# Tuning a helical minibinder against a Cytophagales periplasmic heavy metal sensor

The starting design was a 65-residue minibinder that laid two helices against a periplasmic heavy metal sensor from Cytophagales. Every structure and binding effect described here came from computation, not from experiment.

Target sequence: MKNQFYSLLILFFGFSISAFAQKGRGGDEEMSEQLKAMRVAMITQNLNLSSDEAAKFFPIYNEYSAKRENIKKQLKQNRREGRNLTGTKLEASFKKSFELREQELALDKLYFDKFKTVIPVEKIMELYRTERQFRRMLLKELSKRGGHHPPDEDDH

Starting binder: SKEIREFTKEAKKVIKEFKAAIAEVEQYMRENGDNSKESREELRELKRMLRIVQNALPKYQKAVQ

Predicted complex (target, then binder):
Amino acid sequence: MKNQFYSLLILFFGFSISAFAQKGRGGDEEMSEQLKAMRVAMITQNLNLSSDEAAKFFPIYNEYSAKRENIKKQLKQNRREGRNLTGTKLEASFKKSFELREQELALDKLYFDKFKTVIPVEKIMELYRTERQFRRMLLKELSKRGGHHPPDEDDH
Amino acid sequence: SKEIREFTKEAKKVIKEFKAAIAEVEQYMRENGDNSKESREELRELKRMLRIVQNALPKYQKAVQ
């Protein structure tokens, strides 16, 4: 019974995730937008922003989120392309990876400073905690399908 | 604005998906006589996630209007 219940959950999310996985291969912007909406909903709830704070915060957060997603997308692409490279091309792939990670850190530092201008640092801590919580939820659901334990989120 | 419309559209889809998942789990539990702690906890988690999106939608719309 427990295994059948988990199988049904996989079936329920598998229908959504099957559409998600198919769209992921064919340009699944709609599926990605649903995940972004869930993340925004969690941030809205957990940070308990006033109307003034939310009006100033979310435009900045949306800029940050889009730029960060673009860097992560380039890191994924670079890893995929690097899997079949050797020699100097492989070395260049590593150097590109280092540059992208440097850009990611610079982005994080810049937007931490921007967030500080519109919300207190305690709410910035709640933002990062909420993003870890969201990532943990996603990894948990993916691990149920693969039968693997999710990696520790604190290492990312 | 465009951002509010996009969030509203996607949030409504997420709400619909959680409602469907909850209904499927509830039906499975009824049909199989399943009232285990694990099944009830999963159902409770799905309902909690649904409530997060339902509560956030009007807050976000008002804040970013």

On binder helix 2, M49, I52, V53 and A56 covered a largely nonpolar patch formed by target M38, A41, M42 and T44. Further along, binder K59 met target T44, and binder Y60 lay against target V40 and F58. Helix 1 ran alongside, placing F7 on target A37 and V40, V14 on target Q34, and V25 and Y28 on target F5.

## Helix 1 and the target's N-terminal stretch

Round 1 tried A21F, which was predicted to weaken binding severely. The binder's alanine had only grazed target F12, and with phenylalanine there the complex could not be modelled reliably. An aromatic ring might seem a natural partner for that greasy surface, but there was probably too little room for one. The starting design remained in place.

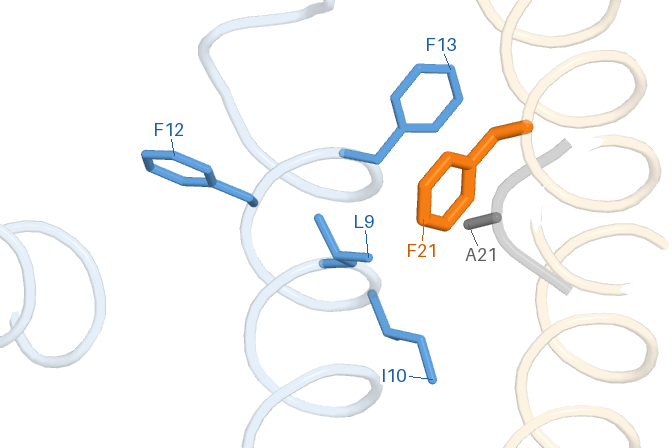
A21F near target L9, I10, F12 and F13, with the old side chain in gray, the new one in orange and target residues in blue. Only one of the repeated predictions is pictured each time, with dashes for its possible hydrogen bonds; the text follows the consensus of the predictions, so the two can differ.

Round 2 combined I4M + A20V + S39A and was expected to give a stronger binder. Neither I4 nor A20 had held a steady target contact. Now binder M4 reached target A54 and A55, V20 met target F13, and position 39 traded target F5 for Y6. The pose shifted too, bringing binder E3 onto target P59 and letting binder K59 hydrogen-bond to the backbone of target L49. Added nonpolar contact at widely separated points is a plausible explanation, though no single mutation can take the credit. All three were carried forward.

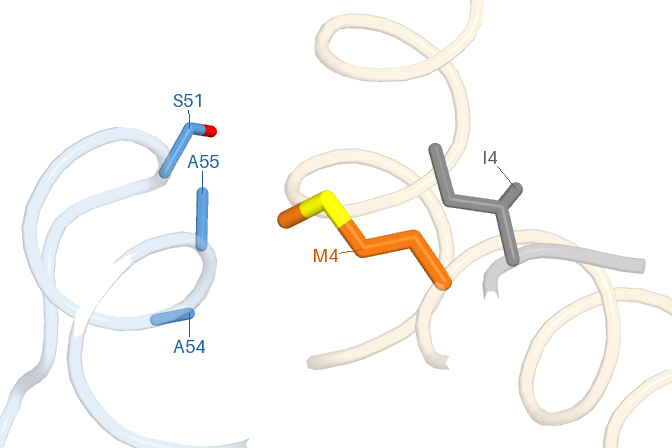
I4M beside target S51, A54 and A55.

In round 3, K13Y + E17Y + V20L was expected to hurt. Binder Y13 leaned on target Q34, which the lysine had only brushed, and Y17 added target L11 to the glutamate's contact with target F15. However, L20 lost the valine's hold on target F13. The pose moved, separating binder M4 from target A54 and binder E3 from target P59, and breaking the bond from K59 to the target L49 backbone. The extra bulk may have pulled the binder off its better contacts, and the set was dropped.

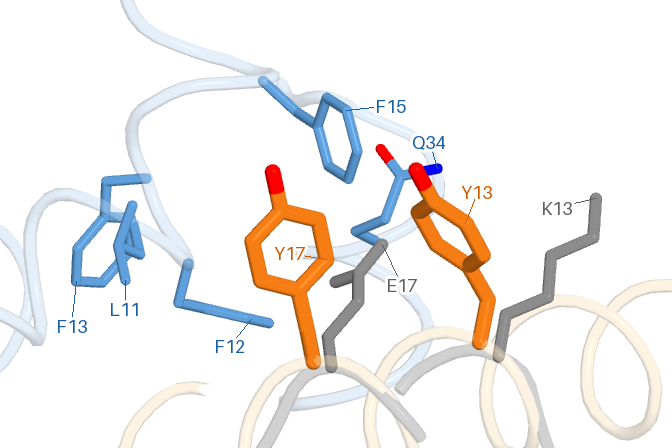
E17Y and K13Y with target L11, F12, F13, F15 and Q34.

## Helix 2 and the target surface from M38 to S51

Round 4 introduced E17Q + I52P + K59E, a combination predicted to destabilize the complex badly. No dependable binding mode remained. Binder I52 had sat among target M38, A41, M42 and Q45, and proline both removes much of that side chain and disrupts a helix. It is the obvious suspect, but glutamate at 59 also cannot donate lysine's hydrogen bond to target L49, and the change at 17, beside target F15, was not isolated either.

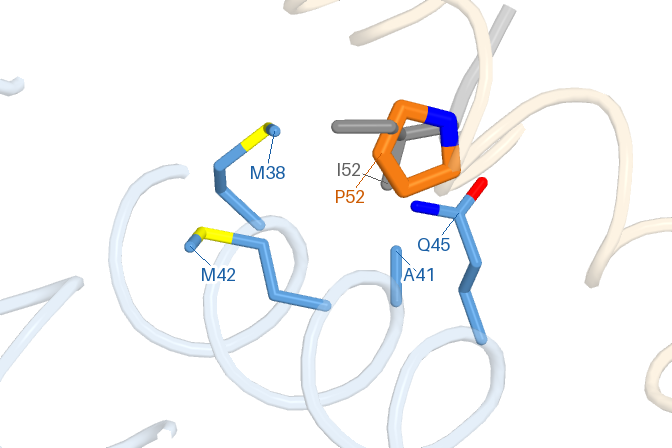
I52P laid onto the earlier design's pose, with target M38, A41, M42 and Q45.

K59Q, tested alone in round 5, was predicted to weaken binding. The lysine had rested on target L49 and hydrogen-bonded to its backbone, while the binder's own backbone at 59 bonded to target S51. Glutamine kept none of this and lay against target T44 instead. Binder Y60 also lost its hydrogen bond to target T44, and binder M4 slipped from target A54, suggesting that position 59 helped seat this whole end of the binder.

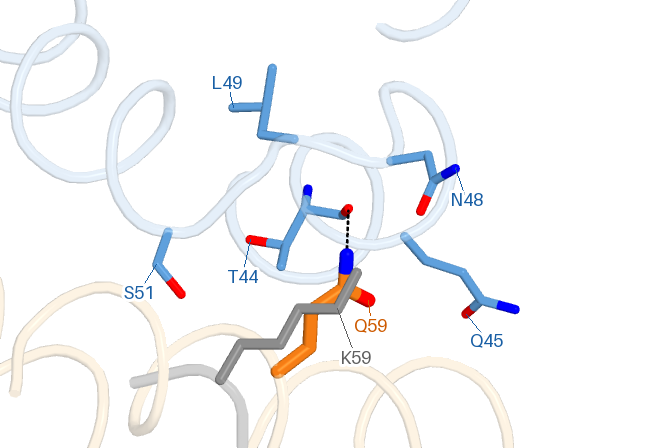
K59Q among target T44, Q45, N48, L49 and S51.

Round 6 put K59N at the same position, and this was expected to be a much weaker binder. The lysine's links to target L49 and S51 gave way to a complex too uncertain to interpret, so the contacts cannot say why asparagine fared worse than glutamine. Its low helix propensity may have contributed. The round 2 design was still the best design so far.

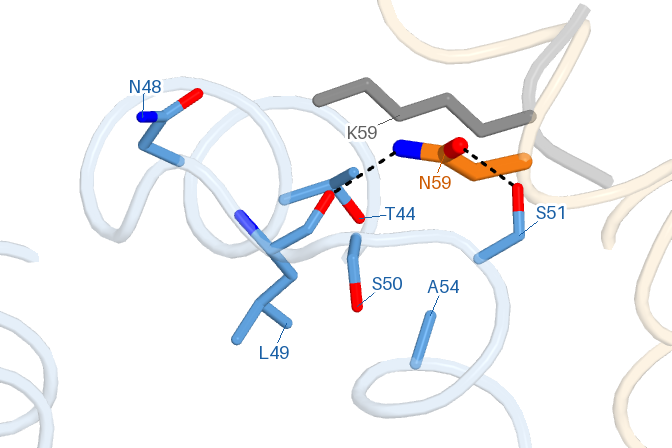
K59N with target T44, N48, L49, S51 and A54.

## The length of helix 1 and its neighbors

For round 7, E3M + E17M + E42W was expected to hurt a great deal. The three binder glutamates had touched target P59, F15 and Y6, respectively, and once they were replaced the binder had no convincing placement. Tryptophan may have crowded target Y6, or the site may not have suited so much new hydrophobic surface. The three effects cannot be separated.

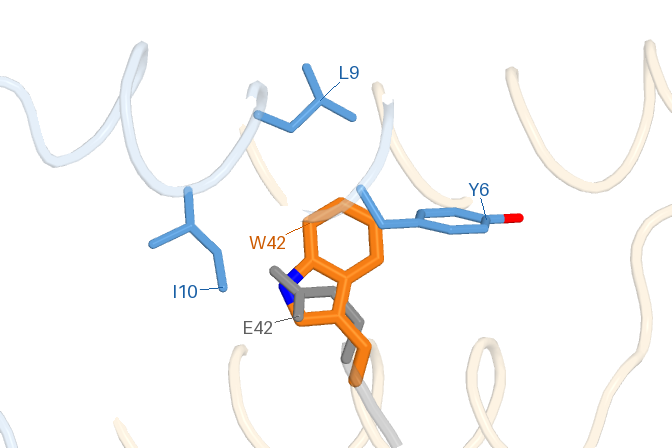
E42W laid onto the earlier design's pose, near target Y6, L9 and I10.

Round 8 made the single change V14L, which was predicted to stabilize the complex. Valine had reached only target Q34, whereas leucine also touched target A37 and M38. Nearby, binder F18 gained contact with target M38 and binder E17 formed a hydrogen bond to target Q34. The likely reason is that one more carbon filled space beside the patch already covered by helix 2, and leucine also suits a helix better than valine does. This became the best design so far.

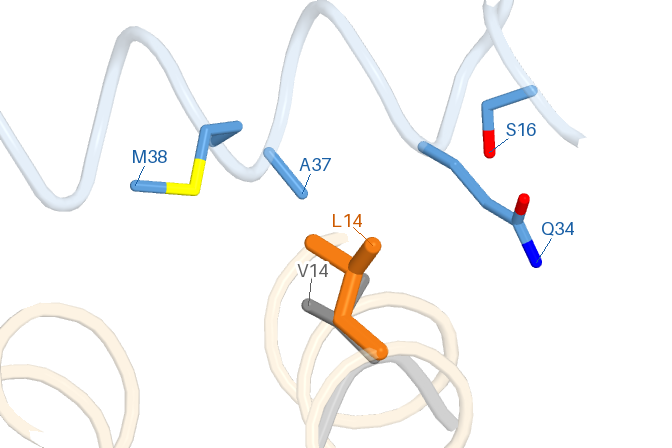
V14L facing target Q34, A37 and M38.

With E24L in round 9, the design was expected to be a weaker binder. The glutamate had no steady partner by this stage, and leucine found target L9. Binder Y28 and D34 picked up target Y6, while binder V25 lost target F5 and binder E38 lost target Y6. These exchanges do not clearly explain the decline, but a new hydrophobic contact was evidently not enough, and E24 stayed.

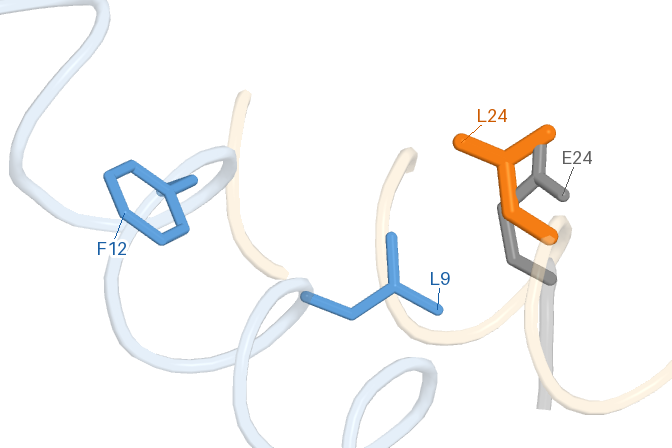
E24L near target L9 and F12.

## The polar rim and the central patch

Round 10 tested K59R, with essentially no change in predicted binding. Like lysine, arginine touched target T44, hydrogen-bonded to the target L49 backbone and preserved the bond from the binder backbone to target S51. It added a hydrogen bond to target N48 but gave up close contact with L49 and S51. One long, positively charged donor apparently stood in for another, and the mutation was not kept.

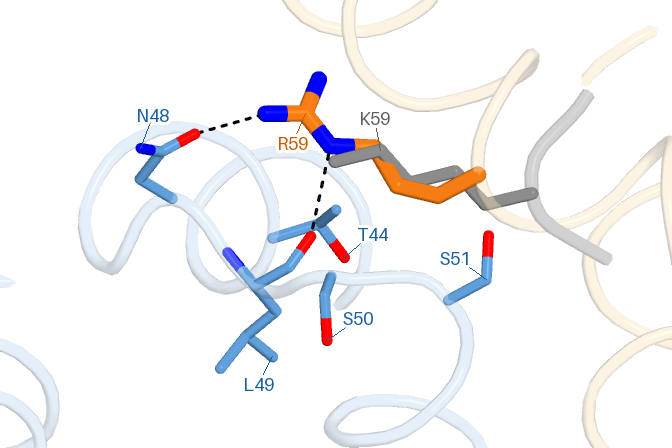
K59R with target T44, N48, L49 and S51.

In round 11, E3A + F18M + E24D was predicted to destabilize the complex. Binder position 3 only skimmed the target before and after, and position 24 had no steady contact as either acid. The clearest change was at binder 18, where phenylalanine had bridged target F13 and M38 and methionine held neither. Losing that broad, rigid ring is the likeliest cause, although it was not tested alone.

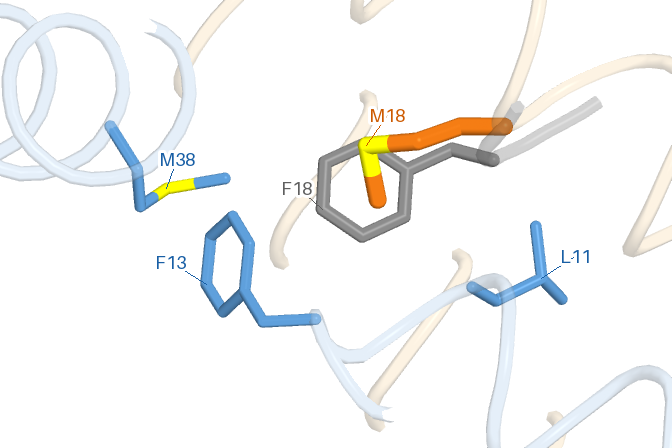
F18M with target L11, F13 and M38.

A56Q followed in round 12 and was predicted to weaken binding drastically. The binder's alanine had fitted against target A41 and T44, and the glutamine variant yielded no trustworthy complex. Where helices approach this closely, a methyl group can be all that fits, so a longer polar side chain probably forced them apart.

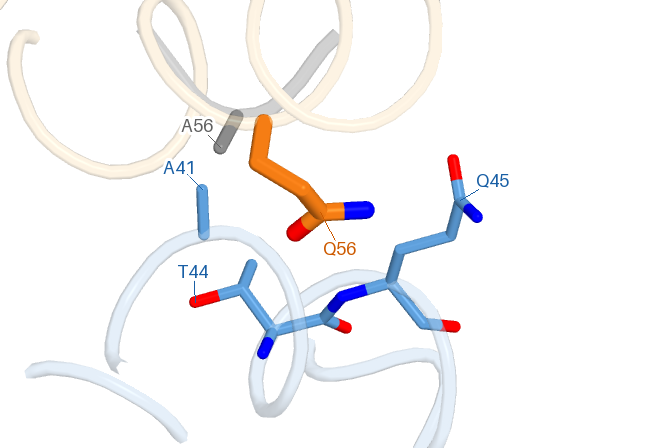
A56Q laid onto the earlier design's pose, beside target A41, T44 and Q45.

Round 13 brought together E17K + N32S + K59R, which was expected neither to help nor to hurt. Binder K17 kept the glutamate's hydrogen bond to target Q34 and added a salt bridge with target E30. Position 32 stayed clear of the target, and R59 repeated its round 10 contacts. Since K59R alone had been neutral, the salt bridge seems to have added little, as is common where water competes for charges. The round 8 design remained the best design so far.

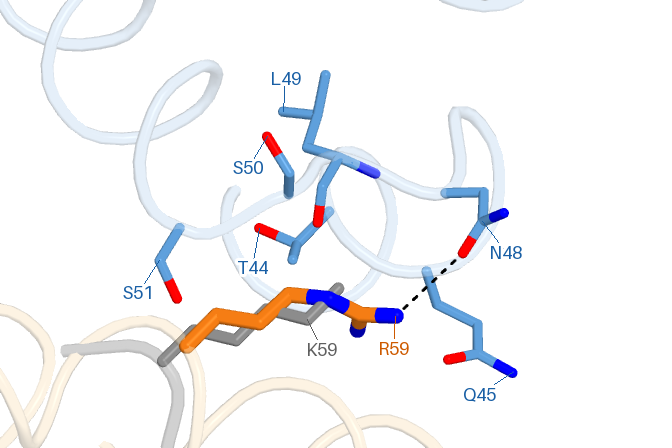
K59R with target T44, Q45, N48, L49 and S51.

## The flanks of the two helices

E10V, in round 14, left predicted binding about where it was. Valine extended the glutamate's contact with target E33 to target Q34 and A37. Meanwhile, binder V25, E38 and M49 lost touch with target F5, Y6 and F13, respectively. The gains and losses may have cancelled, and E10 was retained.

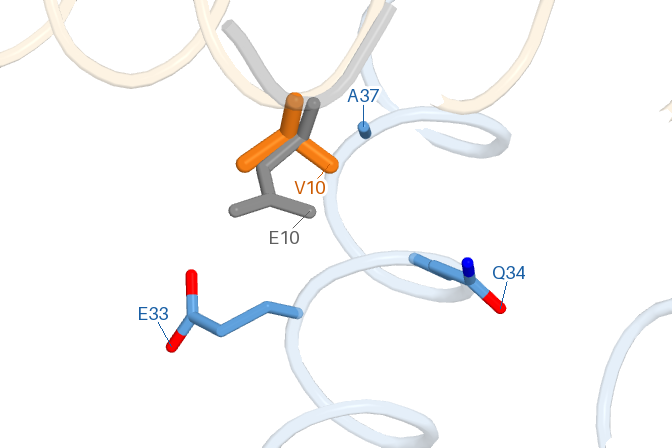
E10V against target E33, Q34 and A37.

Round 15 tried K59T, and it was predicted to strengthen binding. Threonine gave up the lysine's interactions with target L49 but kept contact with target T44 and the hydrogen bond from the binder backbone to target S51. Binder M4 and F7 both gained target F58, and binder A63 met target S51, although F7 left target A37 and A41 and binder E10 left target E33.

The compact, branched side chain may have let this end settle toward target F58. Shortness alone cannot be the reason, given asparagine's result on the earlier design. A more consistent clue was the bond to target S51, which lysine, arginine and threonine supported and glutamine lost. K59T was carried forward.

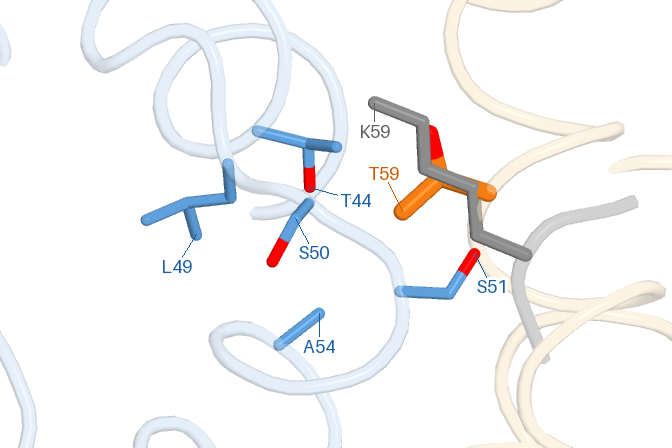
K59T with target T44, L49, S50, S51 and A54.

In round 16, L46M made no appreciable difference to expected binding. Methionine turned the leucine's glancing contact with target L9 into a steady one, but this exchange of similar nonpolar side chains was apparently too minor to matter. L46 stayed.

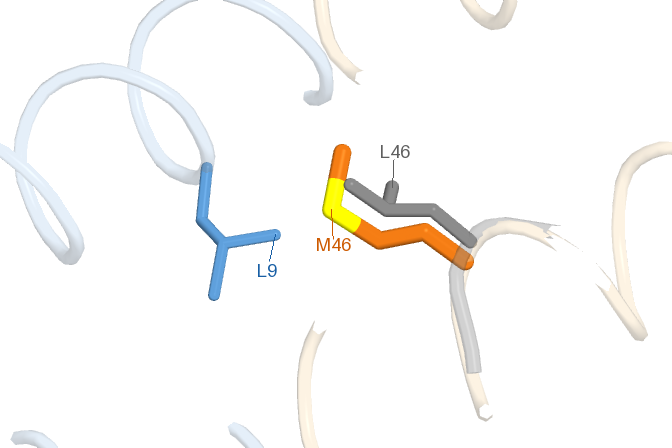
L46M beside target L9.

## What this target wants from a binder

The best design overall came from round 15 and carried I4M + V14L + A20V + S39A + K59T. It had a confidently modelled interface and was expected to be a far stronger binder than the start.

Final binder: SKEMREFTKEAKKLIKEFKVAIAEVEQYMRENGDNSKEAREELRELKRMLRIVQNALPTYQKAVQ

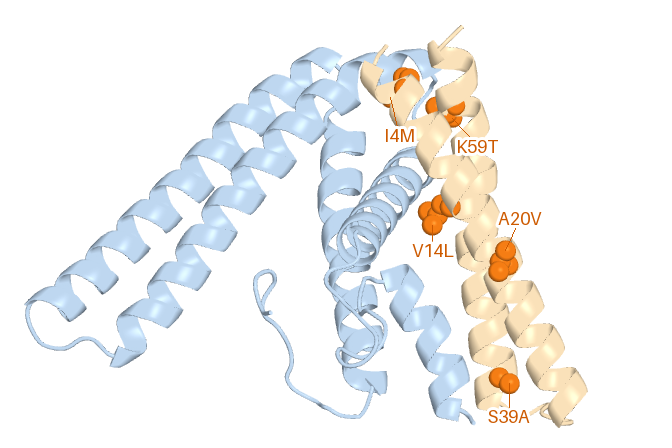
The whole final complex, with the target in pale blue, the binder in pale orange and side chains that differ from the start as orange spheres.

The predictions favored nonpolar coverage of target M38 and its neighbors, supplied by binder L14, F18, M49, I52 and V53. Leucine did better than valine at 14, and the evidence, though indirect, supported keeping phenylalanine at 18 and isoleucine at 52. Alanine was preferred at binder 56, against target A41 and T44, and at binder 21, against target F12.

At one end of the site, the favored arrangement placed binder M4 and F7 on target F58, with binder Y60 hydrogen-bonding to target T44 and the target V40 backbone. Threonine was the best residue tried at binder 59, where its backbone bonded to target S51. Lysine and arginine were workable there, while glutamine and especially asparagine were disfavored.

The predictions argued against large side chains at the binder's close-fitting alanines, against proline within helix 2, and against adding several bulky hydrophobic residues at once. New contacts at binder 10, 17, 24 and 46 brought no predicted gain. What this target appeared to favor was a close fit around M38 with the end near S51 and F58 well seated.